# Editing a nanobody against a STAS/SEC14 domain protein

The target is a bacterial STAS/SEC14 domain-containing protein.

Target sequence: MPITYRVDAGEALILTTATGTLSDDDILAHKRALLDDPSVVPGMAELSDVRGVTELAVTTDGIRMFTSFDRTNARPDGRLAIVASEDFTFGTARMYQMGGAEDNVGVFRTVEEARDWLGLPTTE

Starting nanobody, numbered sequentially along the chain: QVQLVESGGGLVQAGGSLRLSCAASGSDFKYYIHGWYRQAPGKQRELVATINDEEFSLYADSVKGRFTISRDNAKNTVYLQMNSLKPEDTAVYYCRHVDEEDTDDPGYWGQGTQVTVSS

Folding the sequences together gives this model.
Amino acid sequence: MPITYRVDAGEALILTTATGTLSDDDILAHKRALLDDPSVVPGMAELSDVRGVTELAVTTDGIRMFTSFDRTNARPDGRLAIVASEDFTFGTARMYQMGGAEDNVGVFRTVEEARDWLGLPTTE
Amino acid sequence: QVQLVESGGGLVQAGGSLRLSCAASGSDFKYYIHGWYRQAPGKQRELVATINDEEFSLYADSVKGRFTISRDNAKNTVYLQMNSLKPEDTAVYYCRHVDEEDTDDPGYWGQGTQVTVSS
Repeated sequence: MPITYRVDAGEALILTTATGTLSDDDILAHKRALLDDPSVVPGMAELSDVRGVTELAVTTDGIRMFTSFDRTNARPDGRLAIVASEDFTFGTARMYQMGGAEDNVGVFRTVEEARDWLGLPTTE
Repeated sequence: QVQLVESGGGLVQAGGSLRLSCAASGSDFKYYIHGWYRQAPGKQRELVATINDEEFSLYADSVKGRFTISRDNAKNTVYLQMNSLKPEDTAVYYCRHVDEEDTDDPGYWGQGTQVTVSS
């Protein structure tokens, strides 16, 4: 599976990892899975580590679909921090942020930066 | 201070072509993203095409195969070649120039250039 996740109830945090080839459909399926997961509650933050992605098949229409999905199904007060070390994934994530999710999405190169932005401990 | 100078808009018949240019000056970003957006009357602004410093480009489905984004790093300029234009492409086209590294920077927008495609 190109995207996997777990819910850390102690930190009220969704921890997501993406690897290999990542497509629009993979991201939408992940977002639907979170909606269906009873352990995912309103306001819960997500830290999505995409440093393992080697090929990106995400489109600008896909980005618009992600933004529309989030607006319709958004978790109140929930934030998404994306961690991408490679320029192609970082740049694409920045497009997603700019495409209408700028207040609720942050894009970072390190987990430490992402955790700081989410208001979480960075020394653990 | 970043300044964006857009050119190349105008009136064209369906099936025709235009090339938009957007020159950025005053930027000292190490890496940057250019995007072309458009807003038709009564609609939300939408992303048309984007290109990053690696020349990785993405297109909206509605323009894929007809529009091409490209960049000239020596001139810090991005182009949008628009072929096989349709009346549905009529909109104000905006250039956006963004520091790739700064997640909180909203970037800079051009003033917009009108593209009108007559049937």

Every structure and every binding outcome below comes from computation, and nothing here has been measured in a laboratory.

## Phe56Asn, Arg96Gln and Glu100Trp

This candidate changes three binder residues. Phe56, in CDR2, only grazes the target's Thr92. Arg96, in CDR3, packs against the target's Met98 and forms a salt bridge with its Glu102. Glu100, also in CDR3, packs on Phe90 and makes a backbone hydrogen bond to Arg94, but lies near the like-charged Asp87.

Together the edits are predicted to impair binding severely, so the starting design remains the running best. The model finds no reliable placement for the candidate, so its new contacts cannot be read. One likely cost is the salt bridge, since neutral glutamine cannot replace arginine's charge, but the three edits are not separated.

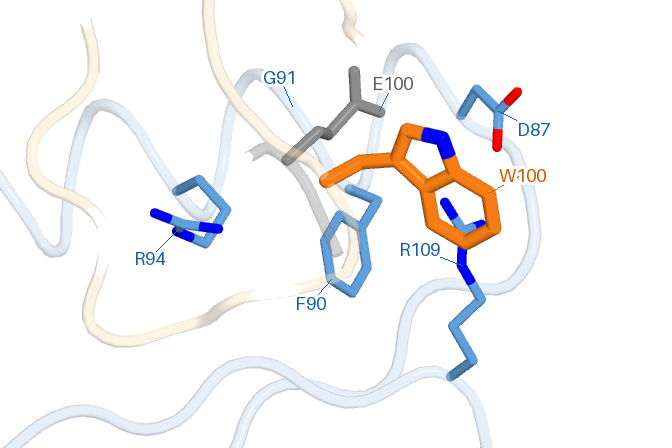
Close-up of Glu100Trp, with the old side chain gray, the new one orange and the target's Asp87, Phe90, Gly91, Arg94 and Arg109 blue. In every panel, a dashed line is a polar contact in that particular model; the description keeps to bonds found in a majority of the models.

## Thr50Ile, Ser57Ile and Asp104Asn

Binder residue Thr50, in CDR2, packs on the target's Met95. Ser57, in the same loop, has no steady contact. Asp104, in CDR3, lightly touches Trp117.

The trio is predicted to improve binding, and all three edits are carried forward. Ile50 now packs on Met98 as well as Met95, while Ile57 brushes Thr60 and Asn104 keeps its light touch on Trp117. A larger hydrophobic side chain at 50 probably suits the two methionines, though the gain belongs to the set.

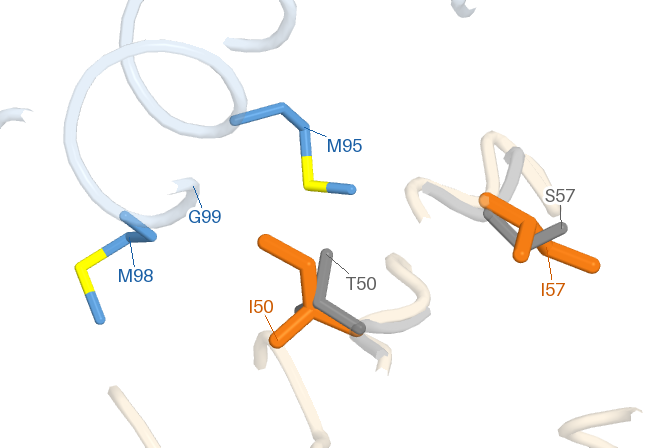
Close-up of Thr50Ile and Ser57Ile, with the old binder laid onto the new pose and the target's Met95, Met98 and Gly99 shown.

## Ile33Ala and Ile57Val

Ile33, in the binder's CDR1, packs on the target's Arg94 and Met95. The new Ile57 has only its light contact with Thr60. Both edits trim a hydrophobic side chain.

The pair is predicted to destabilize the complex badly, and the running best stands. Again no trustworthy pose emerges. Alanine's small side chain probably gives up much of the contact isoleucine makes at 33, but the change at 57 came with it.

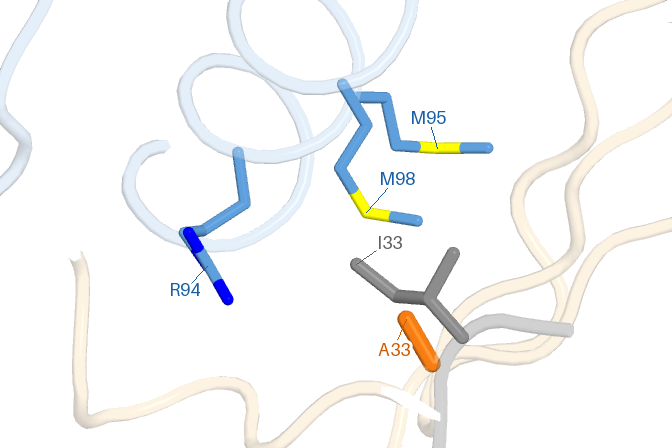
Close-up of Ile33Ala beside the target's Arg94, Met95 and Met98.

## Glu101Tyr

Binder residue Glu101, in CDR3, has mixed surroundings: a salt bridge with the target's Arg109, and a like charge nearby in Asp87. Tyrosine is neutral, larger and aromatic.

This single edit is computed to be neutral, and it is not kept. Tyr101 packs on Asp87 and Gly91, but the salt bridge is gone. Elsewhere, Arg96 no longer packs on Met98, and Thr103 loses a hydrogen bond to the backbone of Val107. The new packing may simply offset these losses.

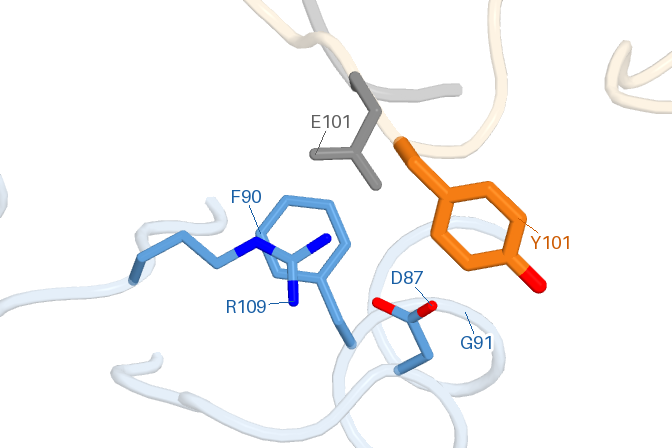
Close-up of Glu101Tyr beside the target's Asp87, Phe90, Gly91 and Arg109.

## Glu101Tyr and Asp102Ile

The same tyrosine returns with a change next door. In the running best, Glu101 still has its salt bridge to Arg109, and Asp102 lightly touches the target's Arg94.

The pair is predicted to improve binding, and both edits are carried forward. Tyr101 packs on Asp87 and Gly91 as before, now with a backbone hydrogen bond to Arg109. Ile102 lightly touches Phe90 and Arg94. Because the tyrosine alone was neutral, the isoleucine beside it seems to matter, but its slight contacts don't explain how.

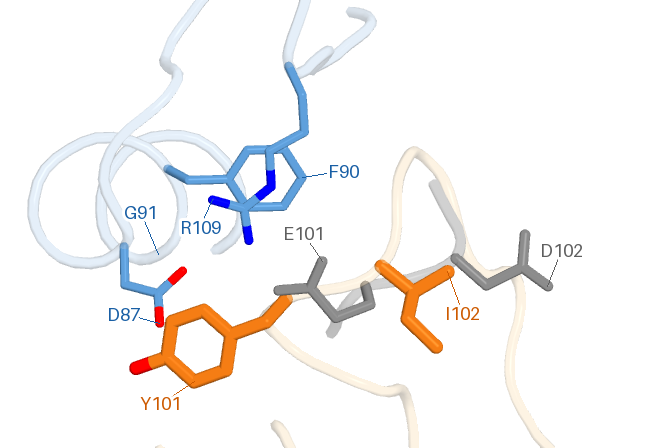
Close-up of Glu101Tyr and Asp102Ile beside the target's Asp87, Phe90, Gly91 and Arg109.

## Ile50Thr and Phe56Leu

Here binder residue 50 goes back to threonine, giving up isoleucine's packing on Met95 and Met98. Phe56 now packs on the target's Thr59, Thr60, Ile63 and Met95, and becomes leucine.

The candidate is predicted to impair binding, so neither edit is kept. Thr50 only grazes the two methionines, and Leu56 holds on to Thr60 and Met95 alone. Threonine is smaller and more polar than isoleucine, a likely handicap beside methionines, though the change at 56 may contribute.

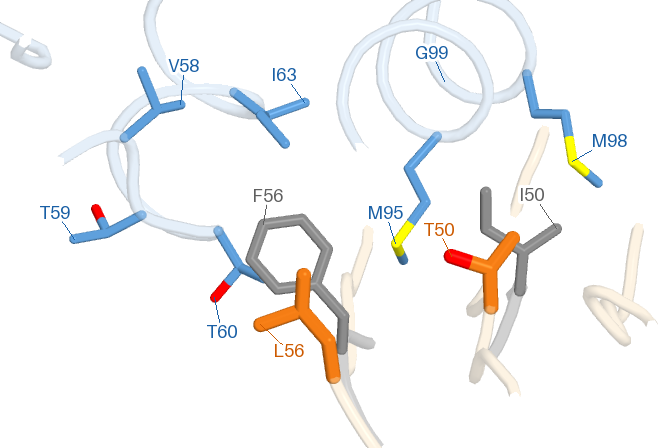
Close-up of Ile50Thr and Phe56Leu beside the target's Val58, Thr59, Thr60, Ile63, Met95, Met98 and Gly99.

## Arg96Ile, Ile102Thr and Asn104Tyr

All three positions are in the binder's CDR3. Arg96 holds its salt bridge with the target's Glu102. Ile102 lightly touches Phe90 and Arg94. Asn104 hydrogen-bonds to Gln97 and to the backbone of Val107, and packs on Phe108.

The combination is computed to be strongly unfavorable, and the running best is unchanged. No dependable pose is available to show the new contacts. Isoleucine has no charge with which to pair with Glu102, which probably hurts, but the other two edits could matter as much.

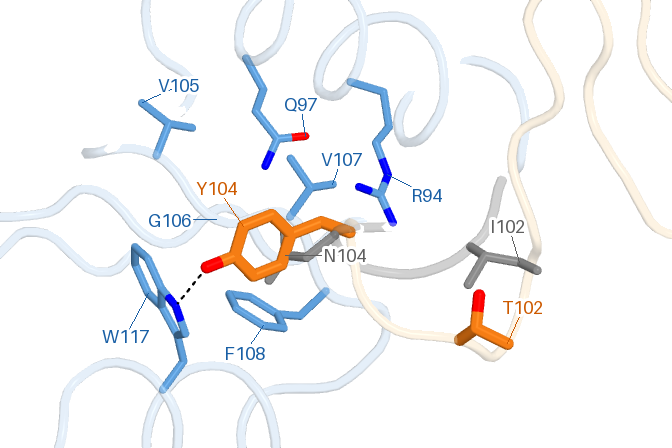
Close-up of Ile102Thr and Asn104Tyr beside the target's Arg94, Gln97, Val105, Gly106, Val107, Phe108 and Trp117.

## Asp99Gln

Binder residue Asp99, in CDR3, makes a backbone hydrogen bond to the target's Arg94. Glutamine is longer and removes the negative charge.

This lone edit is predicted to stabilize the complex, and it is carried forward. The backbone bond remains. Elsewhere, the binder's Asp61 gains a salt bridge with the target's Arg64, and Glu100 gains a backbone hydrogen bond to Arg94. No new contact from the glutamine side chain accounts for the improvement, so its cause stays open.

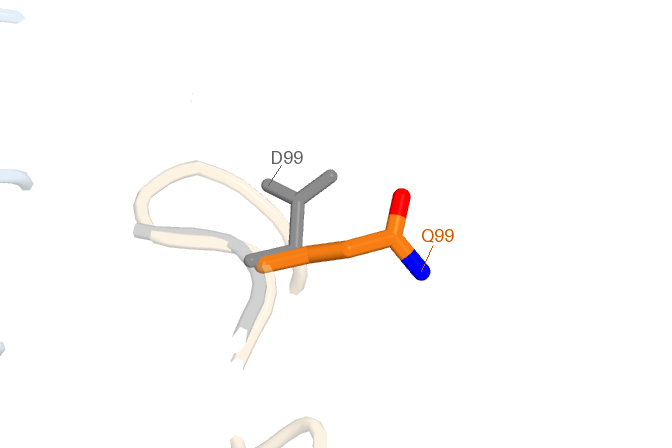
Close-up of Asp99Gln, where no target residue is close enough to be drawn.

## Phe56Trp and Val98Ile

Phe56 still packs on the target's Thr59, Thr60, Ile63 and Met95. Val98, in the binder's CDR3, packs on Met98. Both edits replace one hydrophobic side chain with a larger one.

Predicted binding is essentially unchanged, and the edits are dropped. Trp56 exchanges Met95 for Thr92 and keeps its other neighbors, while Ile98 stays against Met98. The similar character of old and new side chains probably explains the small effect.

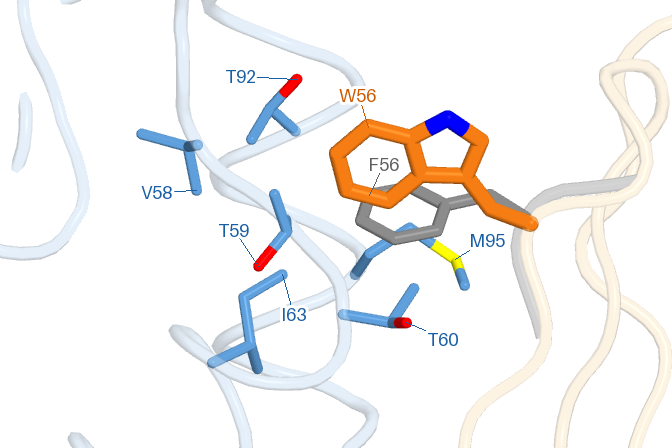
Close-up of Phe56Trp beside the target's Val58, Thr59, Thr60, Ile63, Thr92 and Met95.

## Ile50Thr, Ile57Thr and Ile102Tyr

Three binder isoleucines change at once. Ile50 packs on the target's Met95 and Met98, Ile57 brushes Thr60, and Ile102 lightly touches Phe90 and Arg94.

The candidate is predicted to impair binding severely, and the running best holds. Thr50 merely skims the methionines, while residues 57 and 102 keep the same light contacts. Hydrogen bonds also vanish elsewhere: Tyr37 to the backbone of Met98, Glu100's backbone to Arg94, and Asn104 to Gln97. Losing hydrophobic contact at 50 is a plausible part of the cost, but not a proven one.

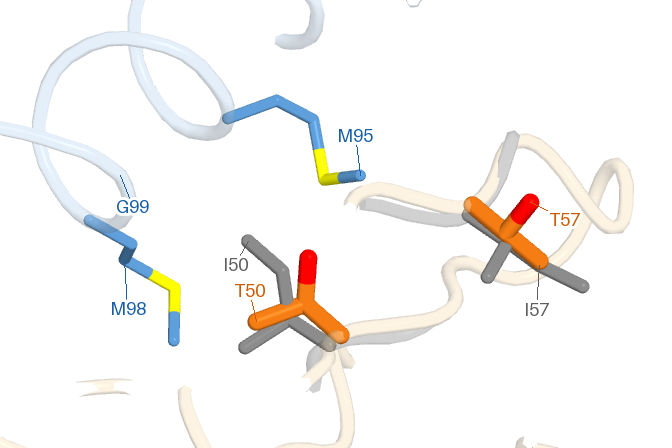
Close-up of Ile50Thr and Ile57Thr beside the target's Met95, Met98 and Gly99.

## Ile50Leu, Phe56Asp and Asn104Ser

Binder residue Ile50 packs on the target's two methionines, Phe56 on Thr59, Thr60, Ile63 and Met95. Asn104 has its hydrogen bonds to Gln97 and the backbone of Val107, along with packing on Phe108.

The trio makes little predicted difference and is not adopted. Leu50 keeps both methionines, as a similar hydrophobic side chain might. Asp56 only skims Thr60 and Met95, and Ser104 loses both hydrogen bonds. In partial exchange, Ile57 gains a backbone hydrogen bond to Thr60, and Leu58 and Asp61 pack on Arg64.

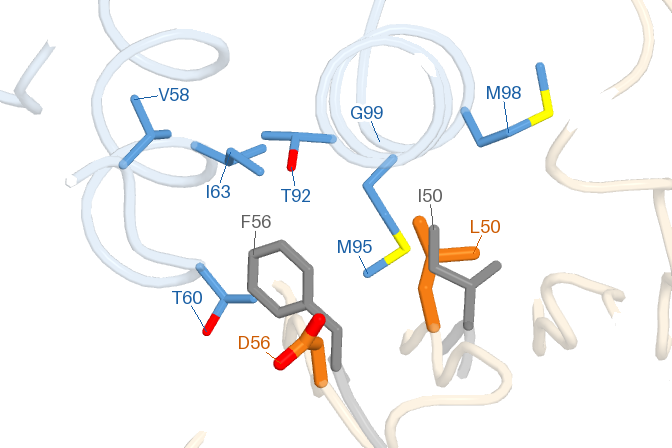
Close-up of Ile50Leu and Phe56Asp beside the target's Val58, Thr60, Ile63, Thr92, Met95, Met98 and Gly99.

## Phe56Asn and Thr103Asn

Phe56 has the same four target neighbors as before. Thr103, in the binder's CDR3, packs on the target's Phe108. Asparagine brings a polar amide to each position.

The pair is predicted to improve binding, and both edits are carried forward. Asn103 packs on Phe90 and Phe108 and hydrogen-bonds to Glu113. Asn56 barely meets Thr60 and Met95, but Ile57 gains a backbone hydrogen bond to Thr60. The new polar contact at 103 is a likely source of the benefit, though the two edits are not separated.

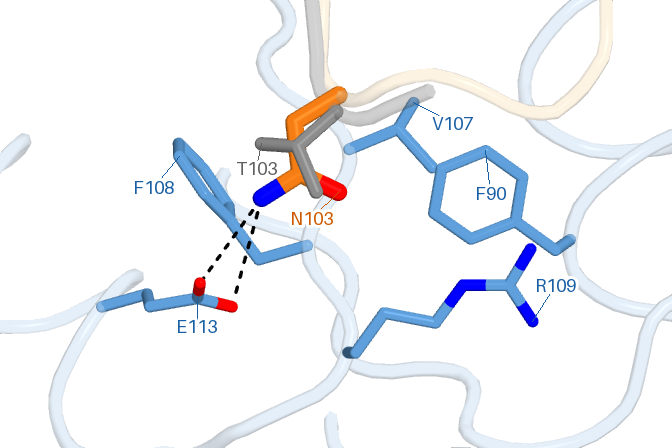
Close-up of Thr103Asn beside the target's Phe90, Val107, Phe108, Arg109 and Glu113.

## Asn103Pro and Asn104Asp

Both binder asparagines are well occupied. Asn103 has the contacts just gained with Phe90, Phe108 and Glu113. Asn104 hydrogen-bonds to Gln97 and the backbone of Val107, and packs on Gly106 and Phe108.

The candidate is predicted to impair binding, and both asparagines stay. Pro103 packs only on Phe90, and Asp104 only on Phe108. Proline's side chain cannot hydrogen-bond, so losing the link to Glu113 is a reasonable partial explanation.

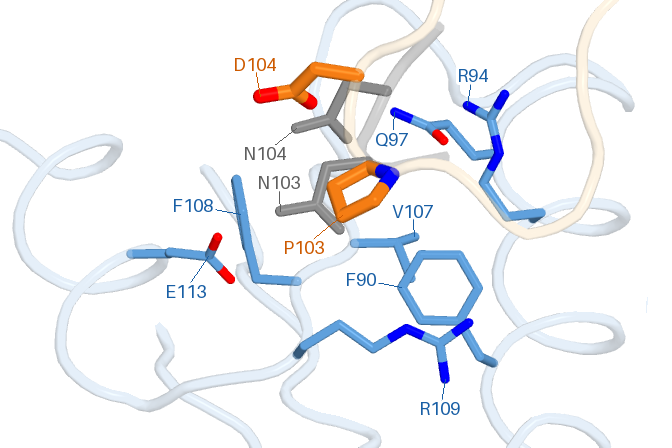
Close-up of Asn103Pro and Asn104Asp beside the target's Phe90, Arg94, Gln97, Val107, Phe108, Arg109 and Glu113.

## Ile33Thr, Arg96Lys and Tyr101Arg

Ile33 packs on the target's Arg94 and Met95, and Arg96 keeps its salt bridge with Glu102. Tyr101 packs on Asp87 and Gly91 and makes a backbone hydrogen bond to Arg109.

Together these edits are computed to be strongly unfavorable, and none is kept. Thr33 packs on Met98 alone, while Lys96 and Arg101 have no steady target contact. Lysine is positive too, so charge by itself does not seem enough to preserve the salt bridge at 96.

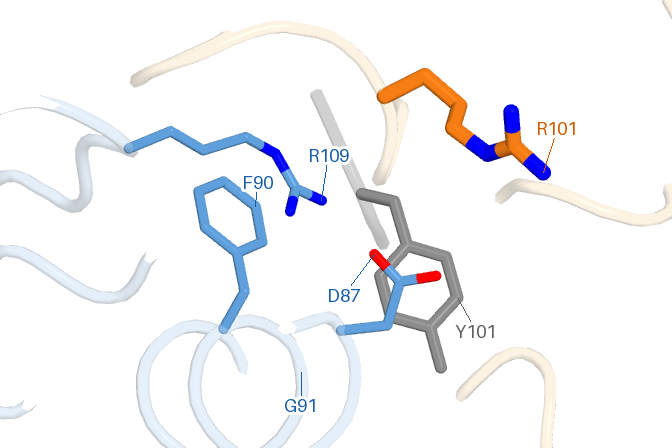
Close-up of Tyr101Arg beside the target's Asp87, Phe90, Gly91 and Arg109.

## Ile33Asp

One binder residue changes here: Ile33, packed on the target's Arg94 and Met95, becomes a negatively charged aspartate.

The edit is predicted to destabilize the complex severely, and isoleucine stays. Asp33 only grazes Met98, and no salt bridge to Arg94 appears. A charged side chain is probably a poor substitute for a hydrophobic one beside these methionines. With no other edit present, the predicted loss belongs to this change.

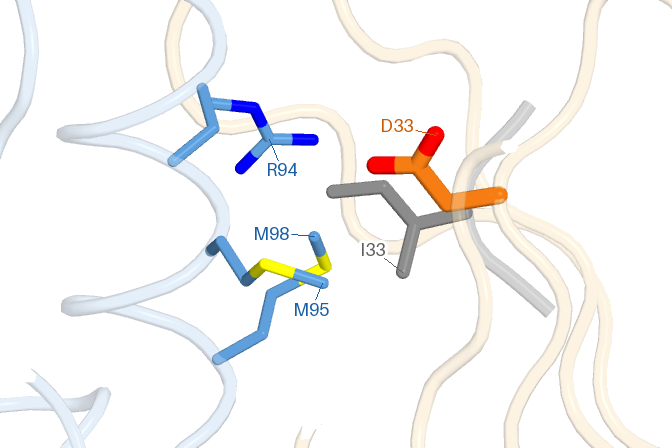
Close-up of Ile33Asp beside the target's Arg94, Met95 and Met98.

## Arg96Ala, Tyr101Thr and Ile102Leu

Arg96 has its salt bridge with the target's Glu102. Tyr101 has its packing on Asp87 and Gly91 and its backbone bond to Arg109. Ile102 makes a backbone hydrogen bond to Arg94.

The trio is predicted to impair binding severely and is rejected. The model gives no reliable pose to compare. Alanine cannot form the salt bridge, and threonine lacks tyrosine's aromatic ring; either could contribute, but the edits are not separated.

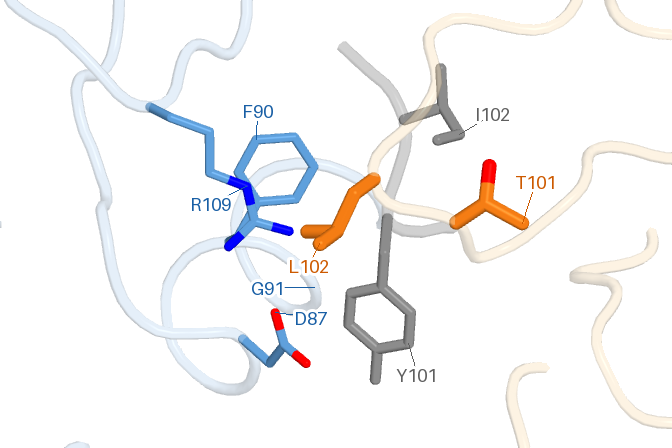
Close-up of Tyr101Thr and Ile102Leu, with the variant laid onto the earlier design's pose and the target's Asp87, Phe90, Gly91 and Arg109 shown.

## The final design

The overall best is the design with Thr50Ile, Phe56Asn, Ser57Ile, Asp99Gln, Glu101Tyr, Asp102Ile, Thr103Asn and Asp104Asn. It is predicted to bind far better than the starting nanobody.

Final sequence: QVQLVESGGGLVQAGGSLRLSCAASGSDFKYYIHGWYRQAPGKQRELVAIINDEENILYADSVKGRFTISRDNAKNTVYLQMNSLKPEDTAVYYCRHVQEYINNDPGYWGQGTQVTVSS

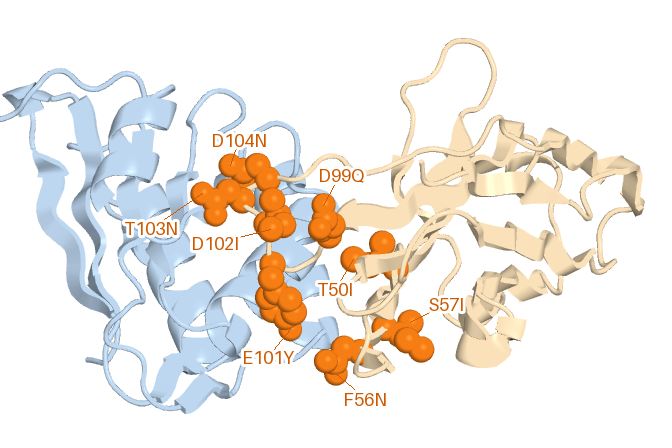
The whole final complex, with the target pale blue, the binder pale orange and the side chains that differ from the start as orange spheres.

## What this target wants from a binder

The predictions favor hydrophobic side chains at binder positions 33 and 50, facing the target's Met95 and its surroundings. Isoleucine suits both. Aspartate at 33 is strongly unfavorable on its own, and alanine and threonine appear there only in failing combinations. At 50, leucine is tolerated within a neutral set, while threonine accompanies two losses.

Arginine at 96 looks worth keeping for its salt bridge with Glu102. Glutamine, isoleucine, lysine and alanine all appear in strongly unfavorable candidates, though never alone.

At 101 and 102, the predictions favor tyrosine beside isoleucine. Tyrosine alone is neutral, and replacements for either residue appear only in poor combinations. Asparagine fits at 103 and 104, where it can hydrogen-bond and also pack near Phe108. Proline at 103 with aspartate at 104 is unfavorable, while serine at 104 is tolerated in a neutral set.

Position 56 looks permissive: tryptophan and aspartate appear in neutral candidates, and asparagine in a favorable one. Glutamine at 99 is favorable by itself, for reasons the contacts leave unclear.

Overall, the predictions favor hydrophobic contact with the methionines, a kept arginine at 96 and polar amides near Phe108. They advise against charge at 33, and against changing several anchoring residues at once.